User: The target is an antibiotic biosynthesis monooxygenase from Burkholderiales: MPNASASDPAAPVFRVDKFVVPAEALPEVIAQIKRVHTILEKVPGCLRRRVLSQTGGAGEFNVINYIEWASADAIAAAVQLVQQQFEHEGFDPAAFMKQLGVRADMGFYSEV

The starting binder is a nanobody, numbered sequentially along its chain: EVQLVESGGGLVQAGGSLRLSCVASGISLDKNFTAWYRQPPGNERDWVATILMSVPTYADSVKGRFTVSRDNAKNTLYLQMNSLEPEDTATYYCWDDTYFIWGQGTLVTVSS

Predicted structure:
Amino acid sequence: MPNASASDPAAPVFRVDKFVVPAEALPEVIAQIKRVHTILEKVPGCLRRRVLSQTGGAGEFNVINYIEWASADAIAAAVQLVQQQFEHEGFDPAAFMKQLGVRADMGFYSEV
Amino acid sequence: EVQLVESGGGLVQAGGSLRLSCVASGISLDKNFTAWYRQPPGNERDWVATILMSVPTYADSVKGRFTVSRDNAKNTLYLQMNSLEPEDTATYYCWDDTYFIWGQGTLVTVSS
């Protein structure tokens, strides 16, 4: 009944980033998320990628980055690849979000 | 203020060991994607080790010699480095992807 193992490295892992994006920054933020998705589509174990825009509800987050991973191991390789590309381009994601007034709530989830 | 502060670097002979620490303040490292990178003199910064959801991963060059771990009570990321080689000489940096921040680095020099 209870699972003695706290995590299963073969279990899917979900990355969900929730953003509060000012209206004038929406195209630029969405375009940047999609650029990262282009990198990730080449990564083994990156199962699904979605960029979501809020179409209703009272929640404050108006943009969602959603990524499904086959396992936690796949994420580590992908993050390395994205970091290397950011450094190559001179892209600073923290400065980008600050300059555009973006707030973020980023996390990893497992299906229950 | 959010900070990552590395320590534990120094001069060590080949075959020796060091343990690096990265103490976080202003954020919790629990469940975050956190990583060690290193920059050898005159070279680009290279990934060393990552811990995510308690799952460690390693660059091939350090696998079996280095161990990454995290003490959530102390909000500290560790890198245990064994069987050190002169090629491990570098400034070692701690990184956290939630806030896209780097520590200031700690120098490790491995003499032959």
């Amino acid at each position: 009944m209870p699972n003695a193992s706290a995590s299963d490295p073969a279990a899917p892992v979900f990355r969900v980033d929730k953003f509060v994006v000012p209206a004038e920054a929406l195209p630029e933020v969405i375009a940047q998320i999609k650029r990262v998705h282009t990198i990730l589509e080449k990564v083994p174990g990156c199962l699904r990628r979605r960029v979501l825009s809020q179409t209703g509800g009272a929640g404050e987050f108006n943009v969602i980055n959603y990524i499904e991973w086959a396992s936690a191991d796949a994420i580590a390789a992908a993050v390395q690849l994205v970091q290397q590309q950011f450094e190559h381009e001179g892209f600073d994601p923290a400065a980008f979000m600050k300059q555009l007034g973006v707030r973020a709530d980023m996390g990893f989830y497992s299906e229950v | 203020e959010v900070q990552l502060v590395e320590s534990g670097g120094g001069l060590v002979q080949a075959g020796g060991s060091l343990r690096l620490s990265c103490v976080a303040s202003g954020i919790s490292l629990d469940k975050n994607f956190t990583a060690w990178y290193r920059q050898p003199p005159g070279n680009e910064r290279d990934w060393v080790a990552t811990i995510l959801m308690s799952v460690p991963t390693y660059a091939d060059s350090v696998k079996g010699r280095f161990t990454v771990s995290r003490d959530n009570a102390k909000n500290t990321l560790y890198l245990q480095m064994n069987s050190l080689e002169p090629e491990d000489t570098a400034t070692y940096y701690c990184w956290d992807d939630t806030y896209f921040i780097w520590g200031q680095g700690t120098l490790v020099t491995v003499s032959s």

Where do they meet?

Expert: On a largely hydrophobic patch of helices and strands. Along the target's helices, binder F33 lies against V79, Y37 and W47 against Q80, and W95 against V79 and Q83. On the strands, binder F33 and L52 meet F108, M53 meets V13, and D97 forms a salt bridge with R15. Binder F100 covers target P93, M97 and M106. Every structure and binding outcome here comes from computation, not experiment.

User: True or false: with F33Y+T50S+D97G+F100I, the nanobody is no longer predicted to bind as well as the starting design.

Expert: False; it does about as well, and the start remains the running best. Binder G97 trades the salt bridge for a backbone hydrogen bond to target R15, I100 keeps only target P93, and S50 loses a faint touch on A76. New contacts from binder Y33 to I75 and L52 to A72 may compensate.

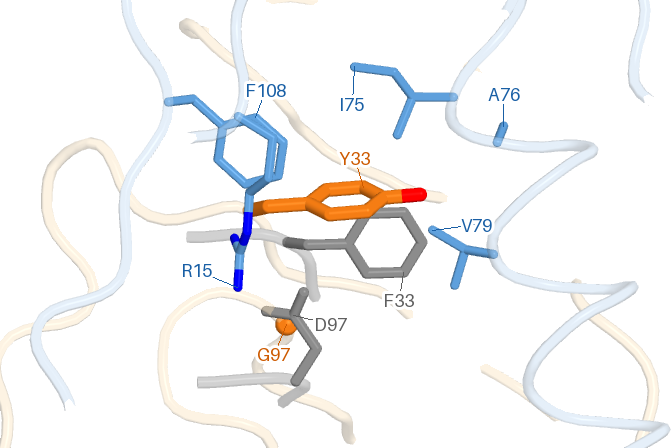
F33Y and D97G near target R15, I75, V79 and F108, with old side chains gray, new ones orange and target residues blue. Each close-up shows one of several predicted models, with close polar atoms joined by dashes; the text goes by what most predictions agree on, which may be fewer bonds.

User: Is predicted binding better after F33Y alone, or not?

Expert: Not better; essentially unchanged, so the replacement is dropped. This CDR1 ring still rests on target V79 and F108 and adds I75, without evident benefit from the hydroxyl.

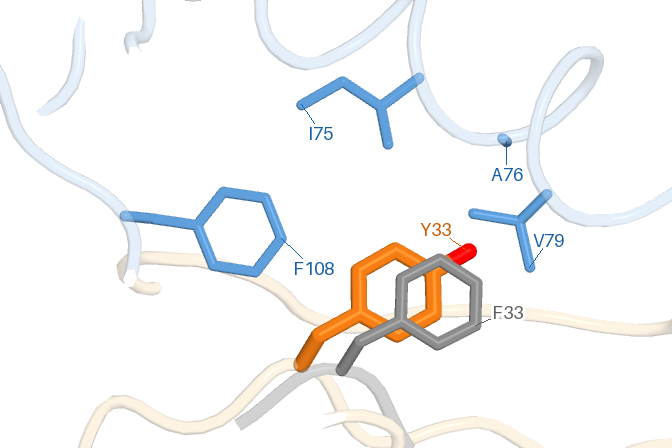
F33Y beside target I75, A76, V79 and F108.

User: Is it correct to say that the T98L candidate outperforms the running best in modelled binding?

Expert: Correct, and it becomes the running best. Threonine at this CDR3 position only grazes target M106, whereas leucine lies across R15, M106, G107 and F108. The longer, nonpolar side chain probably buries strand surface that threonine leaves open. Binder D97 also gains a backbone hydrogen bond to R15.

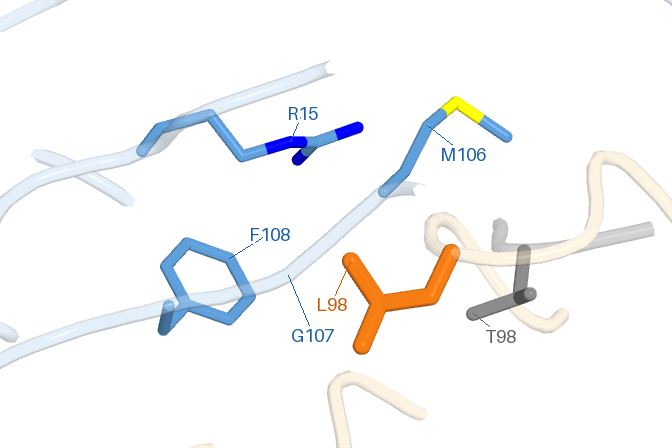
T98L beside target R15, M106, G107 and F108.

User: Is F33G+L52I+D97E+Y99F a stronger or weaker binder than the running best?

Expert: Weaker, by prediction. Binder F33 covers target I75, A76, V79 and F108, while glycine hardly reaches F108, plausibly leaving a gap. Binder E97 keeps the salt bridge, I52 stays on target I75 and F108, and F99 remains peripheral. Binder L98 also loses G107 and F108, so the blame may be shared.

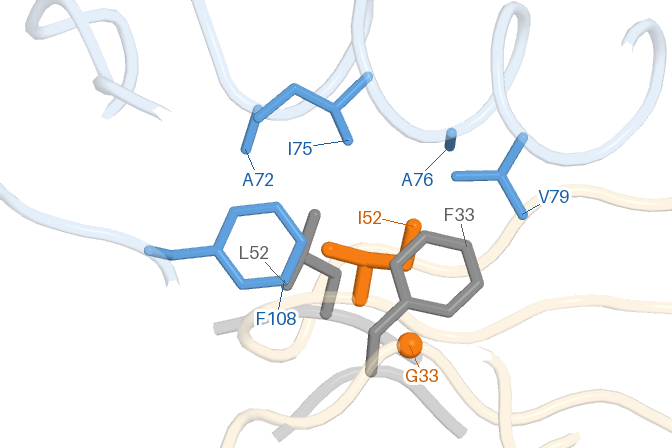
L52I and F33G near target A72, I75, V79 and F108.

User: True or false: with L52I alone, the nanobody is no longer expected to bind as well as the running best.

Expert: True, it is expected to bind less well. Isoleucine in CDR2 keeps target I75 and F108 but loses A72, and binder D97 loses its backbone hydrogen bond. Branching nearer the backbone may fit poorly among these particular neighbours.

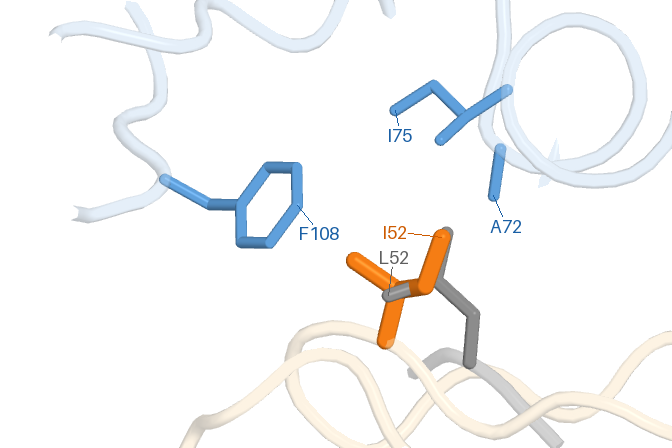
L52I beside target A72, I75 and F108.

User: Is computed binding better after L52W+M53H+W95T+F100W, or not?

Expert: Not. It's worse. Binder W52 loses target I75, H53 leaves V13 and A72 for A6 and S7, and T95 lets go of Q83. Binder W100 keeps P93 but shifts toward target V82, Q83 and F86. The new rings seem to relocate contacts without improving the fit.

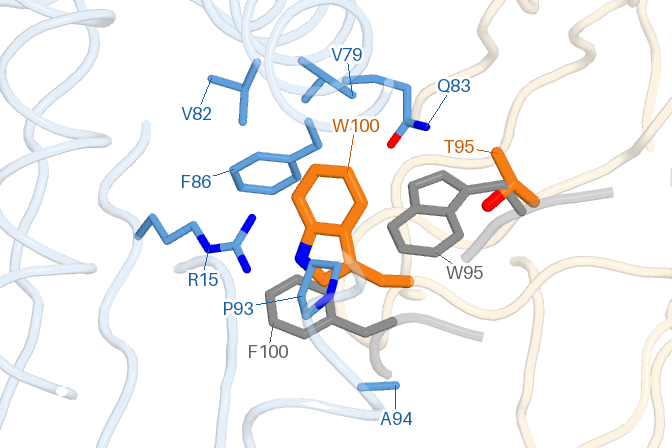
F100W and W95T near target V82, Q83, F86 and P93.

User: Is it correct to say that F33L+L52I outperforms the running best?

Expert: Correct; it is predicted to bind better, and both replacements carry forward. Binder L33 holds target I75, V79 and F108, giving up A76, while I52 reaches A72, I75 and F108. Since L52I alone is unfavorable, F33L makes the difference, by itself or through the pairing. Perhaps the smaller leucine leaves room for isoleucine on their shared patch.

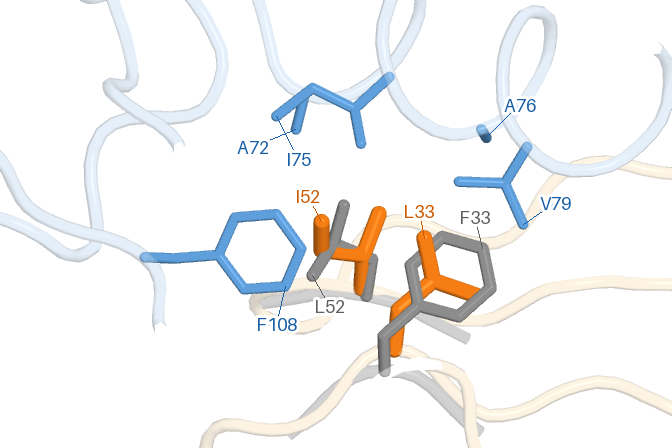
F33L and L52I near target A72, I75, V79 and F108.

User: Is the L98T candidate a stronger or weaker binder?

Expert: Weaker in the model. Restoring threonine keeps target M106 but gives up G107 and F108, supporting the idea that leucine's reach across the strand matters.

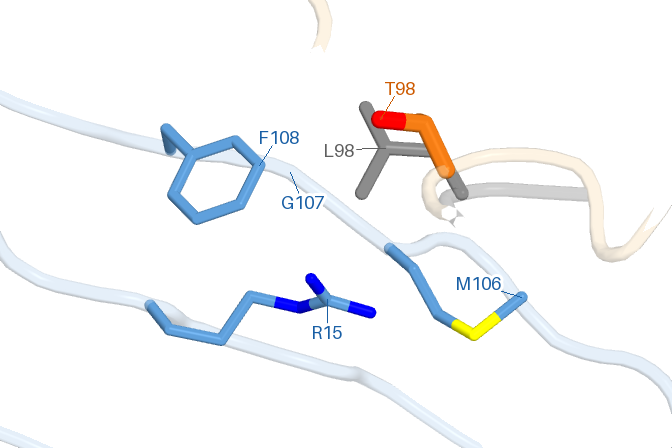
L98T beside target R15, M106, G107 and F108.

User: True or false: with N32S+S54E+V55S+F100L, predicted binding falls short of the running best.

Expert: False; it improves, and this candidate becomes the running best. In CDR2, binder S55 exchanges valine's contact with target P9 for a hydrogen bond to D73, whose carboxylate suits a hydroxyl. Binder L100 retains P93 and M106 but sheds A94 and M97, S32 brushes target F108, and E54 has no stable partner. The hydrogen bond is a plausible contributor, though no replacement is isolated.

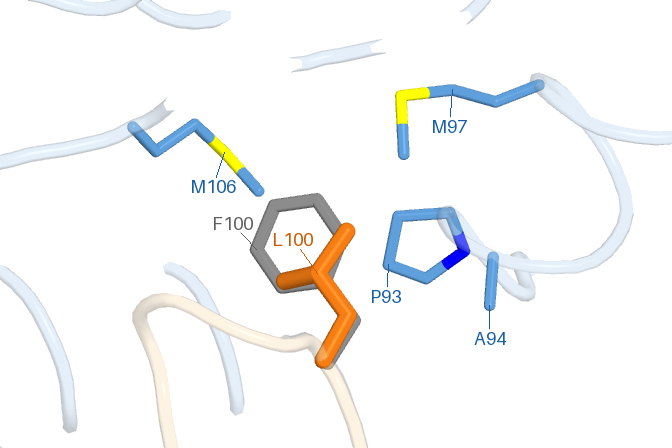
F100L beside target P93, A94, M97 and M106.

User: Is binding expected to be better after T57S, or not?

Expert: Not better; about the same, so T57 stays. This CDR2 threonine only skims target D73 and A76, and serine still skims A76, suggesting the methyl group contributes little.

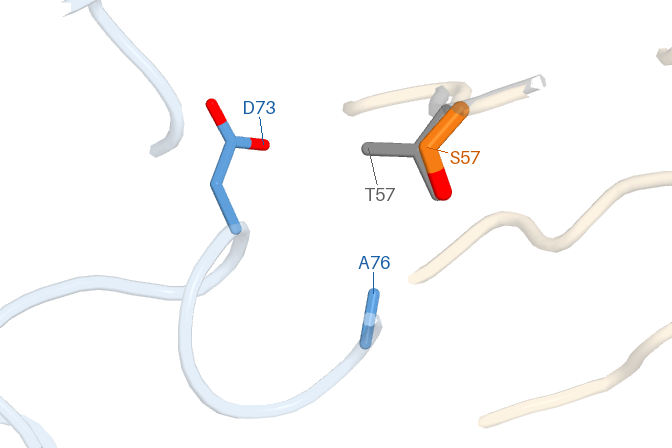
T57S beside target D73 and A76.

User: Is it correct to say that L33F+M53L+L98N+L100G outperforms the running best?

Expert: Incorrect; its predicted binding is far worse. Binder N98 hydrogen-bonds to target R15 but loses G107 and F108, and G100 abandons P93 and M106. Binder L53 moves from V13 and A72 to F108, and the S55 bond to target D73 disappears. Wider helix coverage by binder F33 apparently cannot offset those losses.

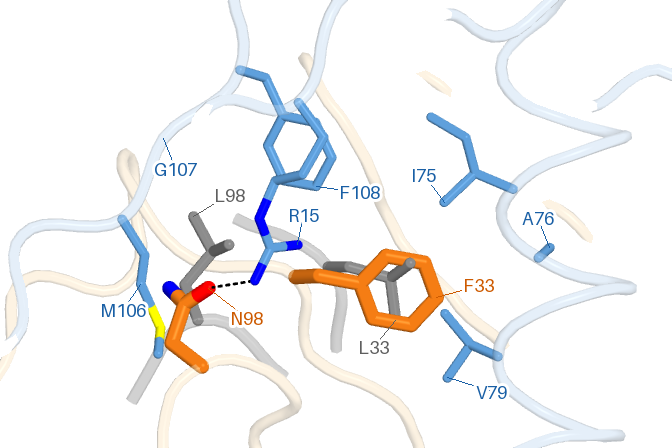
L33F and L98N near target R15, V79, M106 and F108.

User: Is L33Q+L100N a stronger or weaker binder than the running best?

Expert: Much weaker, as modelled. Binder Q33 keeps target F108 but loses V79, and N100 keeps P93 but loses M106. Both put polar amides against nonpolar surface, which probably repays little of the cost of shedding their water.

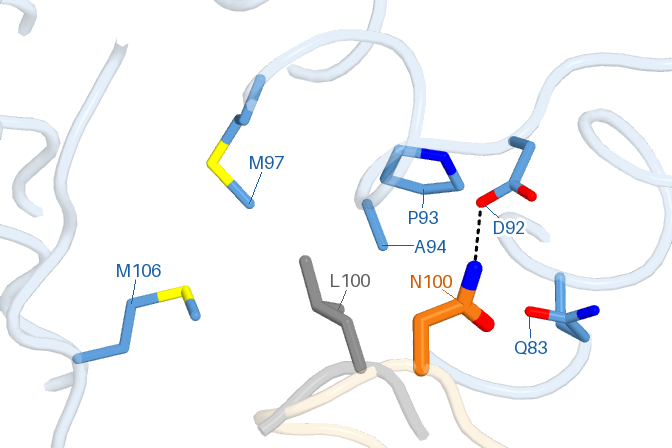
L100N near target P93, A94, M97 and M106.

User: True or false: with L33Y+L98P, the nanobody no longer matches the running best in computed binding.

Expert: True, by a wide margin. Binder P98 retains only target M106, and Y33 swaps V79 for I75. Proline may also distort CDR3, since binder D97 loses V79 and L100 loses M106. Tyrosine is tolerated at 33 in the starting design, which casts suspicion on proline, though the surroundings now differ.

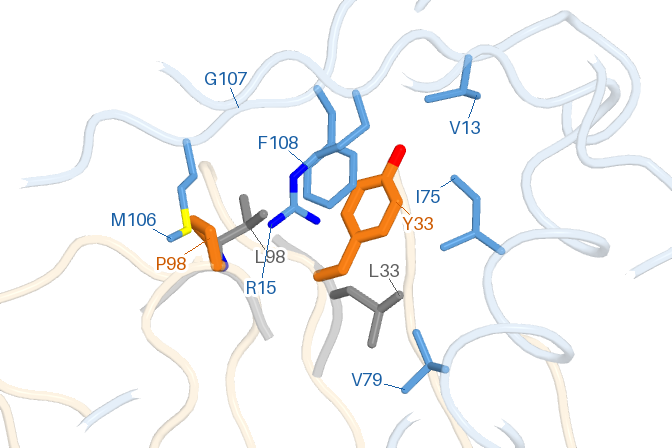
L33Y and L98P near target I75, V79, M106 and F108.

User: Is predicted binding better after L33Q+T50S+S55N+T57N, or not?

Expert: Not. It's far worse. Binder Q33 again loses target V79, S50 leaves A76, and N55 lacks the hydrogen bond to D73. Binder N57 picks up A76, but I52 slips off F108. Nonpolar and polar losses probably add up.

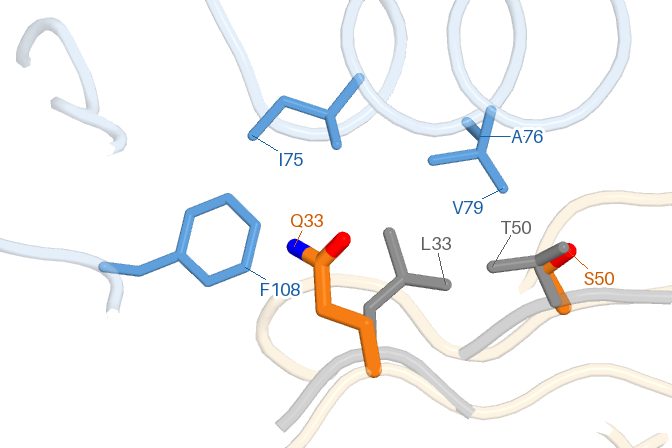
L33Q and T50S near target I75, A76, V79 and F108.

User: Is it correct to say that I52T+L98D outperforms the running best?

Expert: Incorrect; it is predicted to underperform badly. Binder D98 forms a salt bridge with target R15 but surrenders leucine's packing, while T52 keeps A72 and I75 and loses F108. A charge pair seems a poor substitute for covering this hydrophobic surface.

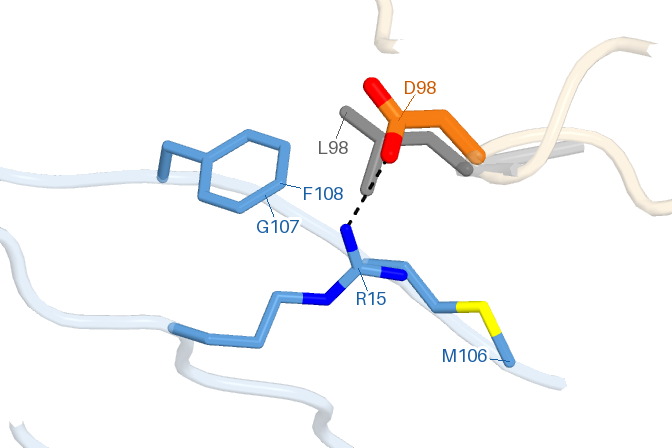
L98D beside target R15, M106, G107 and F108.

User: Is K31I+S32T+L98V+L100I a stronger or weaker binder?

Expert: Weaker, by computation. The shorter binder V98 holds target M106 and F108 but misses R15 and G107, a likely cost. Binder I100 adds target A94, while positions 31 and 32 still only brush F108.

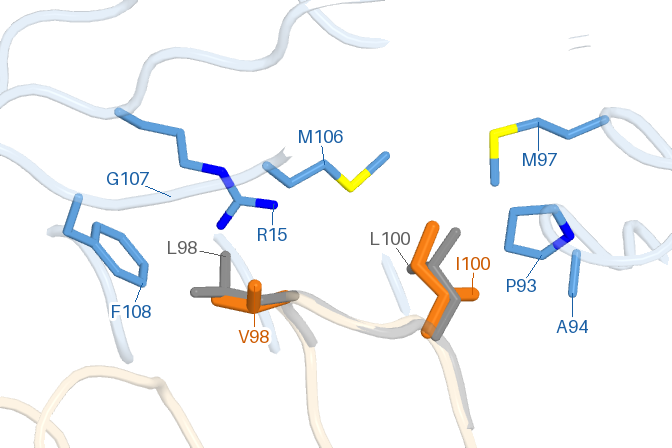
L100I and L98V near target R15, P93, M106 and F108.

User: True or false: with L33M+T50Y+I52V+L98G, the nanobody is no longer predicted to bind as well as the running best.

Expert: True, it does much worse. Lacking a side chain, binder G98 only grazes target M106, and the shorter V52 keeps A72 but loses I75 and F108. Binder Y50 hardly reaches A76, while M33 preserves leucine's contacts with V79 and F108. Lost nonpolar coverage at 52 and 98 is a likely cause, though neither replacement is isolated.

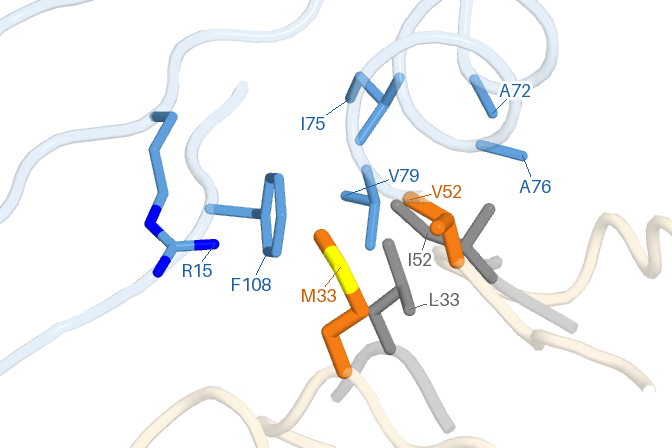
I52V and L33M near target A72, I75, V79 and F108.

User: Is modelled binding better after L98F, or not?

Expert: Not. It's worse. Phenylalanine meets target R15, M106, G107 and F108 just as leucine does, so its own contacts don't explain the drop. Its bulk may shift the nanobody, since binder T50 loses target A76 and S55 loses its bond to D73.

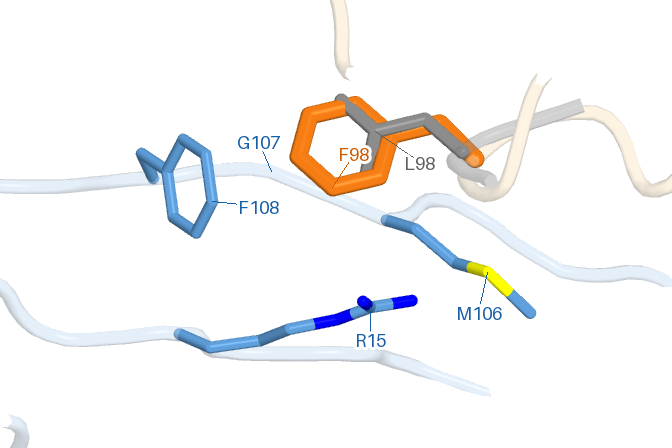
L98F beside target R15, M106, G107 and F108.

User: Is it correct to say that the D97V candidate outperforms the running best?

Expert: Incorrect; it is predicted to bind far less well. Valine in CDR3 keeps target V79 and adds F108, but cannot form aspartate's salt bridge with R15. The arginine seems to need a polar partner. The earlier candidate containing D97G holds level without the bridge, but it offers R15 a backbone hydrogen bond and carries other replacements.

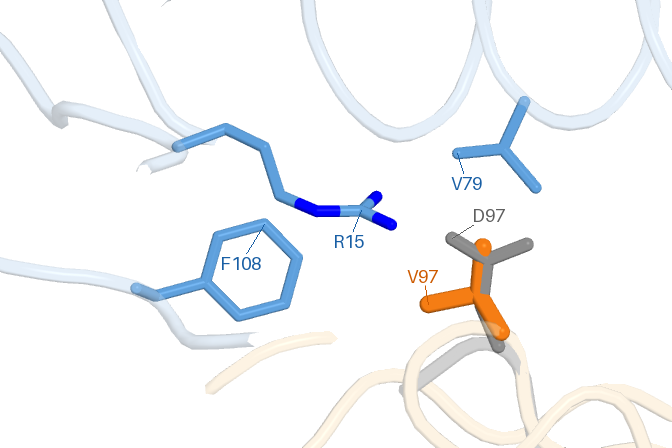
D97V beside target R15, V79 and F108.

User: Which design is best overall?

Expert: The one carrying N32S+F33L+L52I+S54E+V55S+T98L+F100L. It is predicted to bind far better than the start, and its interface is modelled with confidence.

Its sequence is: EVQLVESGGGLVQAGGSLRLSCVASGISLDKSLTAWYRQPPGNERDWVATIIMESPTYADSVKGRFTVSRDNAKNTLYLQMNSLEPEDTATYYCWDDLYLIWGQGTLVTVSS

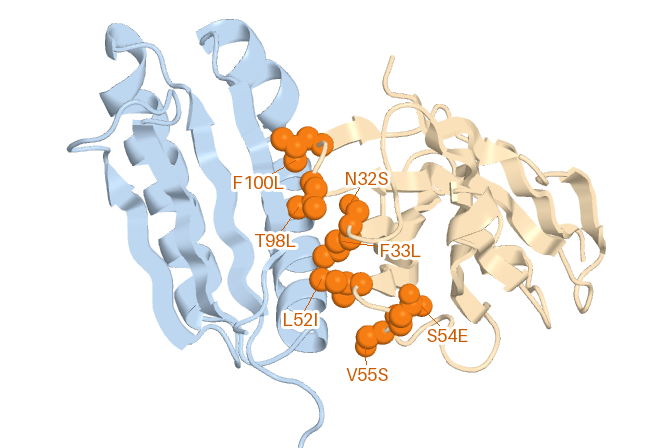
The whole final complex, with the target pale blue, the binder pale orange and side chains that differ from the start as orange spheres.

User: What does this target want from a binder?

Expert: The predictions favor medium-sized aliphatic side chains around target V79, M106 and F108. The clearest case is leucine at binder 98, spanning the strand surface: threonine and phenylalanine each do worse alone, as does every combination that removes it. Binder L33 and I52 work as a pair between target F108 and the helix bearing I75 and V79, although I52 is unfavorable alongside F33. Binder 100 appears to suit a nonpolar side chain such as leucine over target P93 and M106.

The favored polar contacts are binder D97's salt bridge with target R15 and, less certainly, S55's hydrogen bond to D73. Around them, binder Y37, W95 and W102 meet target Q83, W47 meets Q80, T50 meets A76, M53 covers V13 and A72, and R45 pairs with E87.

The predictions argue against valine at binder 97 and against shrinking or enlarging L98. Judging from combined replacements, they also disfavor glycine or polar amides at 33, 98 and 100, shorter side chains at 52, and proline or aspartate at 98, even when the exchange brings a new hydrogen bond or salt bridge.